Scientist: The target is an Hpt domain-containing protein from Pseudobutyrivibrio: MNINKIELSKVDGISLMDGLQYCGSLKDFDKFLEAFYTDIEDNANTLEDAYQKANIELFTIKVHALKTSARMIGAKELSEEARLLEVSGKSANMPYIDANIDSFLSLYRSYSIKLASYMTEKQRLKAIKKPITEDELEDAYSALREVCSSMDYGAVEMILEELSTYQLPEVDQKQIADFKTHFHKLEWDEMERTLMV

The starting binder is a nanobody, numbered sequentially: QVQLQESGGGLVQPGGSLRLSCAASGLTLRNYLASWYRQAPGKERELVATTISDGDNTQYADSVKGRFTISRDNAKNTVSLQMNSLKPEDTAVYYCNLEPADLLDEDNYWGQGTQVTVSS

A model of the two together, with the target as the first chain:
């Protein structure tokens, strides 16, 4: 089952091109975007609180960070408005901040809605995979060790394909990904080493 | 066993055209995001164009919009970049890149690159 990150190109207010350019890969863009999404409410509340308490130094630090993260995902309007607030914070231009903070926070919080459909669908697709049991996982590792020692390319492919149909624990996802990387390069010694945990 | 073979580069005059091609083997192109990158000497690698699995969703760097067209043929496992109205600034090594959409597949595949030189 393939989880298709292509739907990122359909999300209003972000840019796949910017994500690929700044994050270096679709995989890294997806991880960054999830972190961005997760932090929206807490960051918006912190920014609002800093403004309400006249903590202009913290306010300026927060809009600076937001300017950068918004640029990385191609949220151009959000990034530009954050930049203008940053400049205003540095110059103590309170009239600009006062006039624009409410619309800015509304724009920022709107990304919780714009990204919700994608994030919900992604979680739904991940949950479709059957969770692997401890016994199934140990059987797969034992099988990989055996076929790796005999350099059986076809058997390795079969086992990896079957594993891809399961939901694996995060630690084991990383271990299998490392194994696959070596397998695609035919690095049999490194493959075996990966399994010796 | 995954192989990307790029072709179609060369020397061309300003205003000319070239068509780059990337032939993929050992994978099913439909499952990949396909992109062209370029790198001029002494510069960072730049994303030029990208196309998603069905080919209807294409995106371009501002510097090439209206001049370059990325396309894919999933049946032939090929990605192409039609480059029109070439400028000296387009001179670079052009790389084909395939990245899987599957969350569990971490491999990111690159071609060897093909030189494009735009000069009088």
């Amino acid at each position: 089952m393939n989880i298709n990150k292509i739907e990122l190109s359909k999300v209003d207010g972000i840019s796949l091109m910017d994500g690929l350019q700044y994050c270096g890969s679709l995989k890294d863009f997806d991880k960054f975007l999830e972190a961005f999404y997760t932090d929206i409410e807490d960051n918006a509340n912190t920014l609002e609180d800093a403004y309400q308490k006249a903590n202009i130094e913290l306010f300026t630090i927060k809009v600076h960070a937001l300017k950068t993260s918004a640029r990385m995902i191609g949220a151009k309007e959000l990034s530009e408005e954050a930049r203008l607030l940053e400049v205003s914070g540095k110059s103590a231009n309170m009239p600009y901040i006062d006039a624009n903070i409410d619309s800015f926070l509304s724009l920022y919080r709107s990304y919780s809605i714009k990204l919700a459909s994608y994030m919900t669908e992604k979680q739904r697709l991940k949950a479709i995979k059957k969770p692997i049991t401890e016994d199934e996982l140990e059987d797969a590792y034992s099988a990989l060790r055996e076929v790796c020692s005999s350099m059986d390319y076809g058997a390795v492919e079969m086992i990896l394909e079957e594993l891809s149909t399961y939901q694996l624990p995060e630690v084991d996802q990383k271990q299998i990904a490392d194994f696959k990387t070596h397998f695609h390069k035919l690095e049999w010694d490194e493959m075996e080493r990966t399994l010796m945990v | 066993q995954v192989q990307l073979q790029e072709s179609g580069g060369g020397l061309v005059q300003p205003g000319g055209s070239l068509r780059l091609s990337c032939a993929a083997s050992g994978l099913t192109l439909r499952n990949y995001l396909a992109s062209w990158y370029r790198q001029a000497p002494g510069k960072e690698r730049e994303l030029v164009a990208t196309t998603i699995s069905d080919g209807d969703n294409t995106q371009y760097a501002d510097s090439v919009k209206g001049r370059f067209t990325i396309s894919r043929d999933n049946a032939k496992n090929t990605v192409s970049l039609q480059m029109n109205s070439l400028k000296p600034e387009d001179t670079a090594v052009y790389y084909c890149n395939l990245e899987p959409a599957d969350l569990l597949d971490e491999d990111n595949y690159w071609g060897q690159g093909t030189q494009v030189t735009v000069s009088s």

Where does it sit?

Colleague: On a mostly helical surface, where binder L33, L47, T50 and I52 meet target I6, L16, M17, L20 and L26, while CDR3 reaches target I3 to K5 and S25 to K27. All structures and binding changes here are computed predictions, not observations.

Scientist: The first candidate is I52→P/E106→D, in CDR2 and CDR3.

Colleague: It is predicted to bind more tightly and becomes the running best. Position 52 trades target I6 and L16 for S9, while the shorter D106 keeps the salt bridge to target K27. The binder shifts, and its S53 gains hydrogen bonds to target E7. Neither edit can be credited alone.

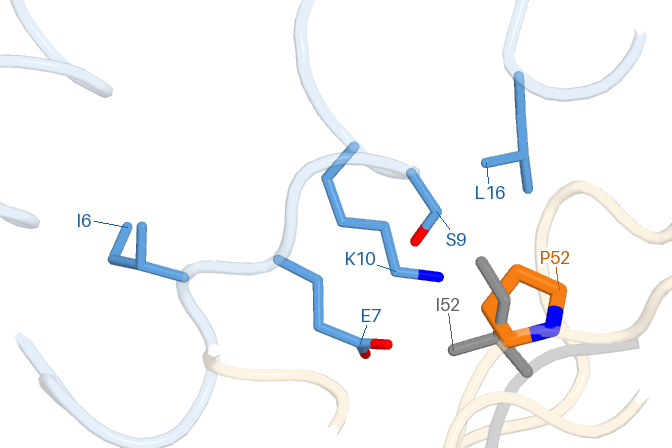
I52→P near target I6, S9 and L16, with the old side chain gray, the new orange and target residues blue. In every panel, a dashed line is a polar contact in that particular model; only those that persist from model to model count as bonds in the text.

Scientist: What about P52→L/L103→F?

Colleague: That scores below the running best. L52 moves from target S9 to K5, and F103, in CDR3, exchanges target L26 and K27 for I3. The binder repositions and loses its hydrogen bonds to target E7, a plausible cost.

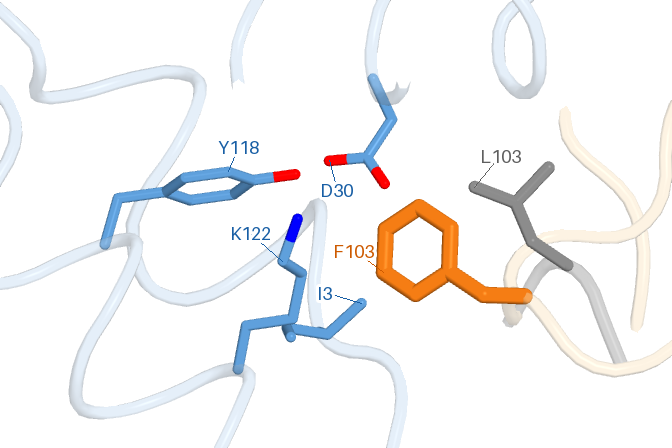
L103→F near target I3 and D30, with the old binder overlaid on the new pose.

Scientist: And E99→F/D105→E, both in CDR3?

Colleague: Weaker binding is predicted. Phenylalanine still touches target L26, but cannot accept the hydrogen bonds glutamate takes from the backbone of target L26 and K27. Position 105 has no stable contact either way, so E99→F is the likelier cause.

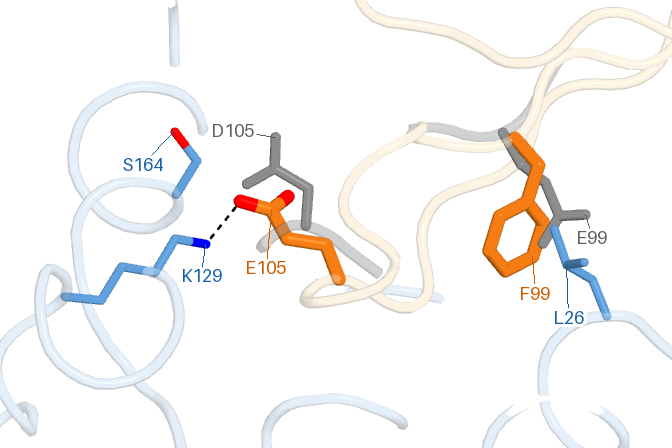
E99→F/D105→E with target L26 and K129, the old binder overlaid.

Scientist: How does P52→Y/L103→V fare?

Colleague: It scores far below the running best. Tyrosine spreads across target E7, S9 and L16, and valine swaps target K27 for I6. Binder T50 loses target L16 and L20, so the bulky ring may be displacing a neighbour from that hydrophobic patch.

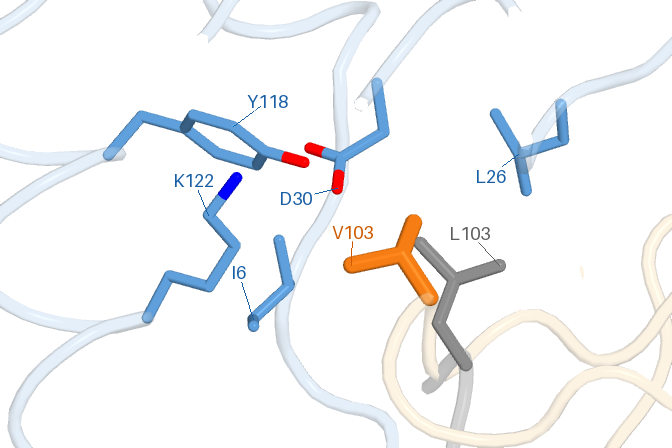
L103→V near target I6, L26 and D30, the old binder overlaid.

Scientist: Take T50→W/E99→H.

Colleague: This is predicted to bind far more weakly, with no reliable placement on the target. Tryptophan may not fit where CDR2's small T50 meets target L16 and L20, and histidine may forfeit E99's hydrogen bonds.

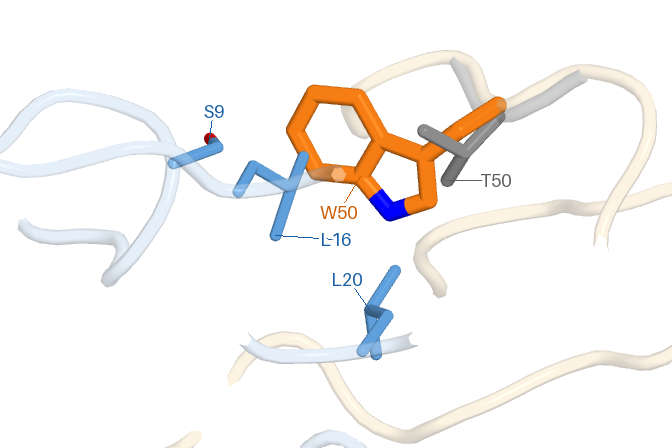
T50→W near target L16 and L20, superimposed on the earlier pose.

Scientist: What of P100→T/L104→I in CDR3?

Colleague: It scores level with the running best, which stays. Position 100 gives up a faint touch on target L26, and position 104 leaves target L125 and K126 to brush S164. Those old contacts seem dispensable.

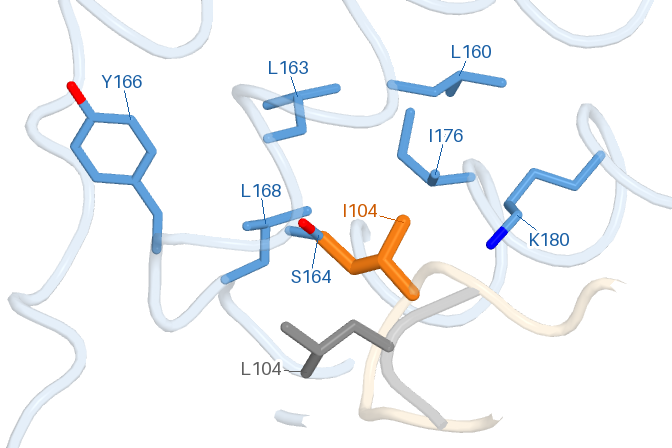
L104→I near target L163 and S164, the old binder overlaid.

Scientist: And D54→N/A101→K, in CDR2 and CDR3?

Colleague: The pair is predicted to bind more weakly. Neutral N54 escapes the like charge of target E7 but loses a salt bridge to K10. Alanine rests against target E7, whereas lysine only grazes K5, another positive charge. Binder S53 also loses its hold on E7.

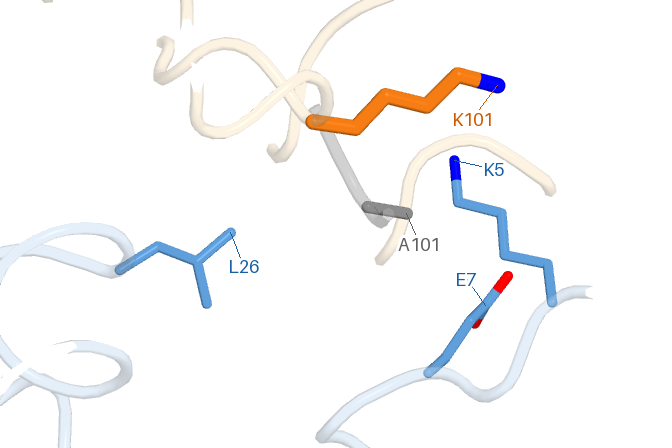
A101→K near target K5, E7 and L26.

Scientist: What does S53→K/Q59→S do in CDR2?

Colleague: It scores below the running best. K53 rests on target N4 instead of hydrogen-bonding to E7. S59 still touches target M17 but loses the hydrogen bond to its backbone, probably because serine is too short.

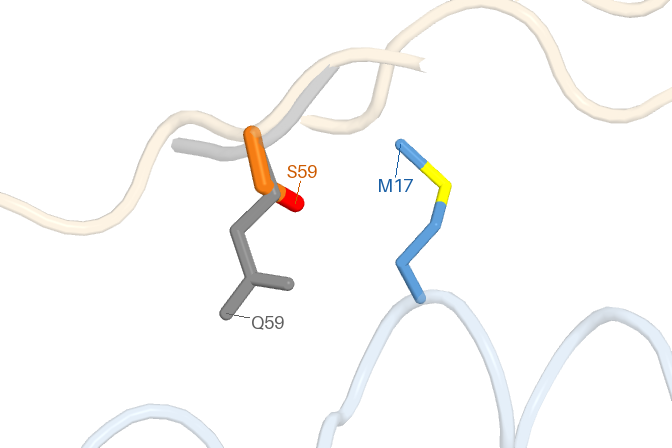
Q59→S beside target M17, the old binder overlaid.

Scientist: How about L103→Y/D106→S?

Colleague: The prediction is weaker binding. Tyrosine keeps target L26 and D30 but drops K27, and uncharged serine cannot maintain the salt bridge to that lysine. Both edits thus loosen the hold on target K27.

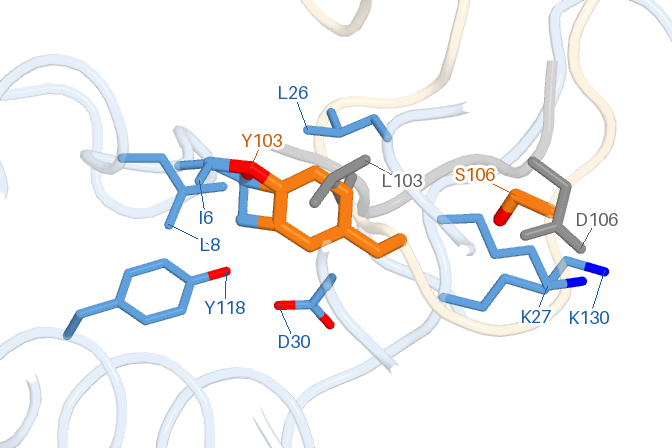
L103→Y/D106→S near target L26, K27 and D30.

Scientist: And L103→F alone?

Colleague: It scores below the running best. The ring adds target L8 and Y118 but leaves K27, while binder A101 and D106 lose packing against target E7 and K27. In this loop, the extra bulk seems to unsettle its neighbours.

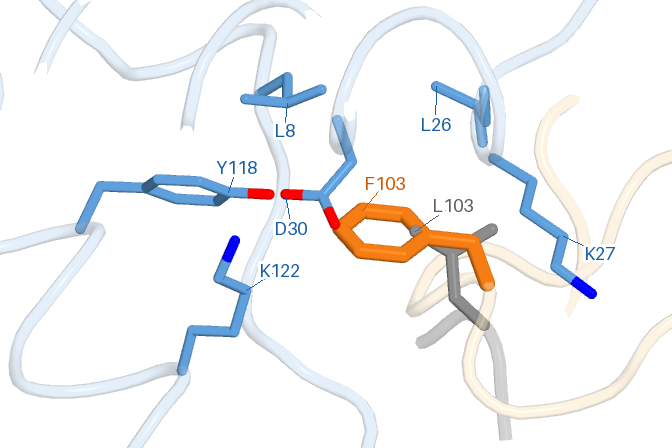
L103→F among target L8, L26, D30 and Y118, the old binder overlaid.

Scientist: What about L33→D in CDR1?

Colleague: It is predicted to bind far more weakly, and no dependable pose emerges. Leucine lies against target L16 and L26, where burying a charge would likely be costly.

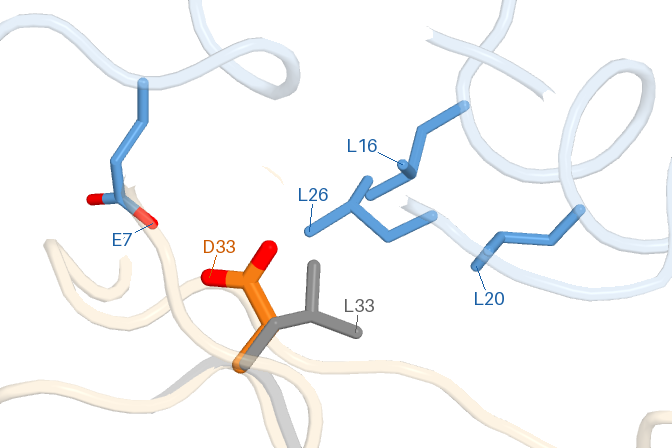
L33→D near target L16, L20 and L26, superimposed on the earlier pose.

Scientist: And T50→E?

Colleague: That scores far below the running best, also without a credible pose. Glutamate brings length and charge to threonine's place against target L16 and L20. Together with the tryptophan candidate, this suggests a tight, nonpolar space.

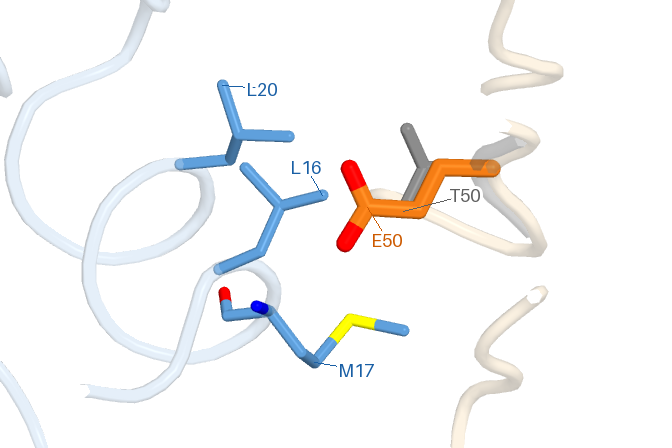
T50→E near target L16, M17 and L20, superimposed on the earlier pose.

Scientist: How does P100→S fare?

Colleague: Tighter binding is predicted, making it the running best. Proline only skims target L26, while S100 makes a backbone hydrogen bond to target K27, and binder L33 gains target L20. Removing proline may free the loop, though the earlier threonine, paired with L104→I, brings no gain, so serine's small size may matter too.

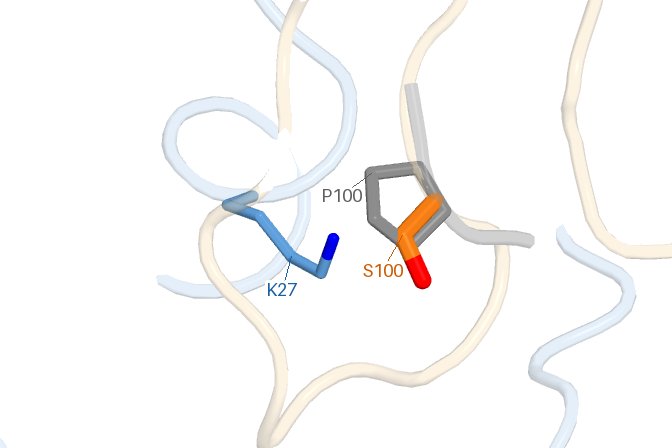
P100→S beside target K27, the old binder overlaid.

Scientist: What about D102→S/L103→F?

Colleague: It scores above the running best and replaces it. Position 102 gives up a hydrogen bond to target K27 and a salt bridge to K129 for a backbone hydrogen bond to K5. Where leucine now touches target I6 and K122, phenylalanine nestles among I3, N4, K5, Y118, K122 and L125. Since L103→F scores lower on the earlier loop, the serines at 100 and 102 may be what lets the ring settle here.

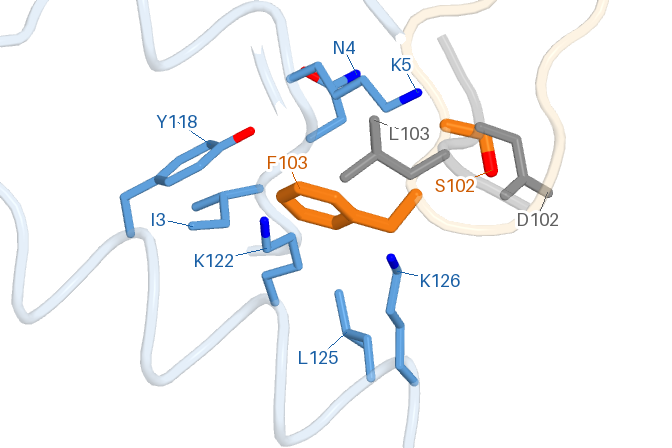
D102→S/L103→F among target I3, K5, Y118, K122 and L125.

Scientist: And L104→E?

Colleague: Predicted binding is essentially unchanged, so the running best stays. A faint contact with target L125 becomes a salt bridge to K129, perhaps too exposed to water to add much.

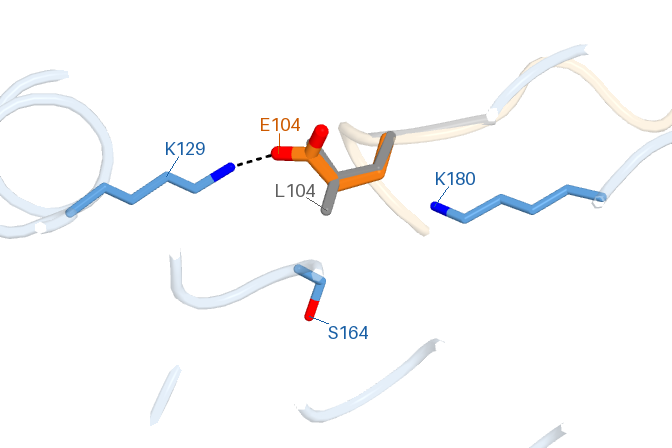
L104→E near target K129, the old binder overlaid.

Scientist: What does L104→T/D105→N do?

Colleague: It scores about even with the running best and is not kept. The old residues only brush target L125 and K5, and the new ones make no lasting contact, so there seems little to lose.

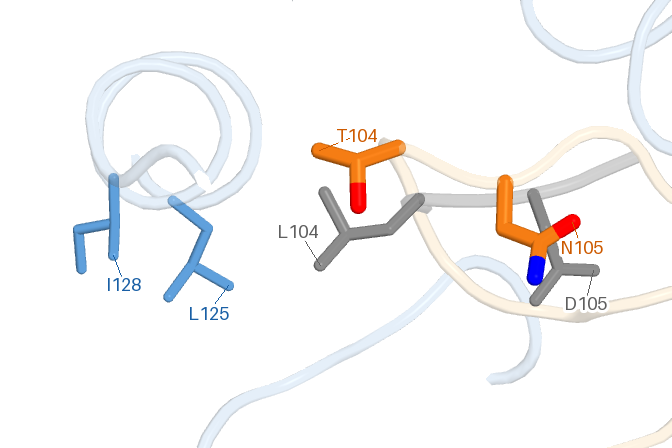
L104→T/D105→N near target L125 and I128.

Scientist: And A101→L/D105→N?

Colleague: It is predicted to bind about as tightly, leaving the running best in place. Leucine keeps alanine's contacts with target N4 and I6 and its backbone hydrogen bond to K5. It adds packing on K5, but binder S102 loses its hydrogen bond there, perhaps cancelling the gain. Position 105 still only grazes target K5.

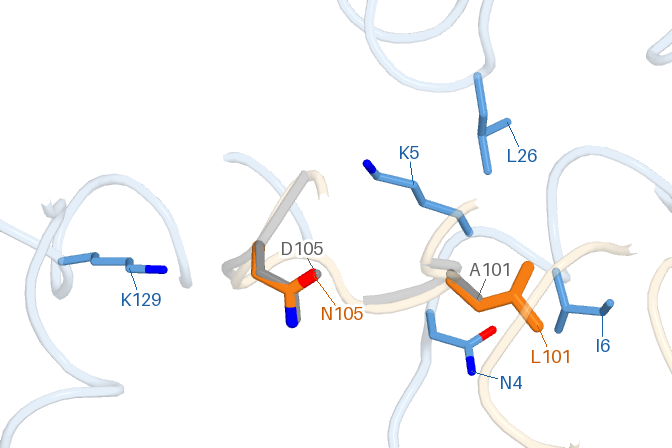
A101→L/D105→N near target N4, K5 and I6, the old binder overlaid.

Scientist: Which design is best overall?

Colleague: The one carrying I52→P/P100→S/D102→S/L103→F/E106→D. It scores far above the start, with moderate confidence in its predicted interface: QVQLQESGGGLVQPGGSLRLSCAASGLTLRNYLASWYRQAPGKERELVATTPSDGDNTQYADSVKGRFTISRDNAKNTVSLQMNSLKPEDTAVYYCNLESASFLDDDNYWGQGTQVTVSS

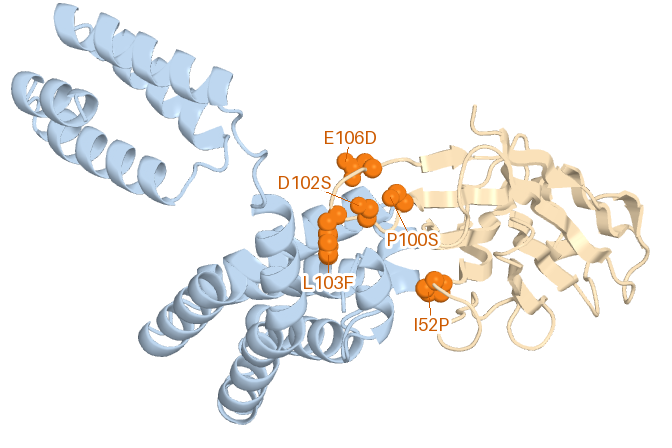
The final complex, with the target pale blue, the binder pale orange and changed side chains as orange spheres.

Scientist: So what does this target want from a binder?

Colleague: The predictions favor uncharged cover for target M17, L20 and L26, supplied by binder L33, a small T50 and framework L47, which is never varied. Around that, they favor a compact P52 against target I6, Q59 and E99 to hydrogen-bond with the target's backbone, and an acidic 106 beside target K5 and K27, although these are only tested in paired edits. In CDR3, they favor serines at 100 and 102 together with F103, which lies between target I3 and the helix bearing Y118, K122 and L125. Positions 104 and 105 look tolerant, and 101 accepts alanine or leucine. They argue against charge at 33 or 50, bulk at 50 or 52, and an aromatic 103 without the accompanying loop edits.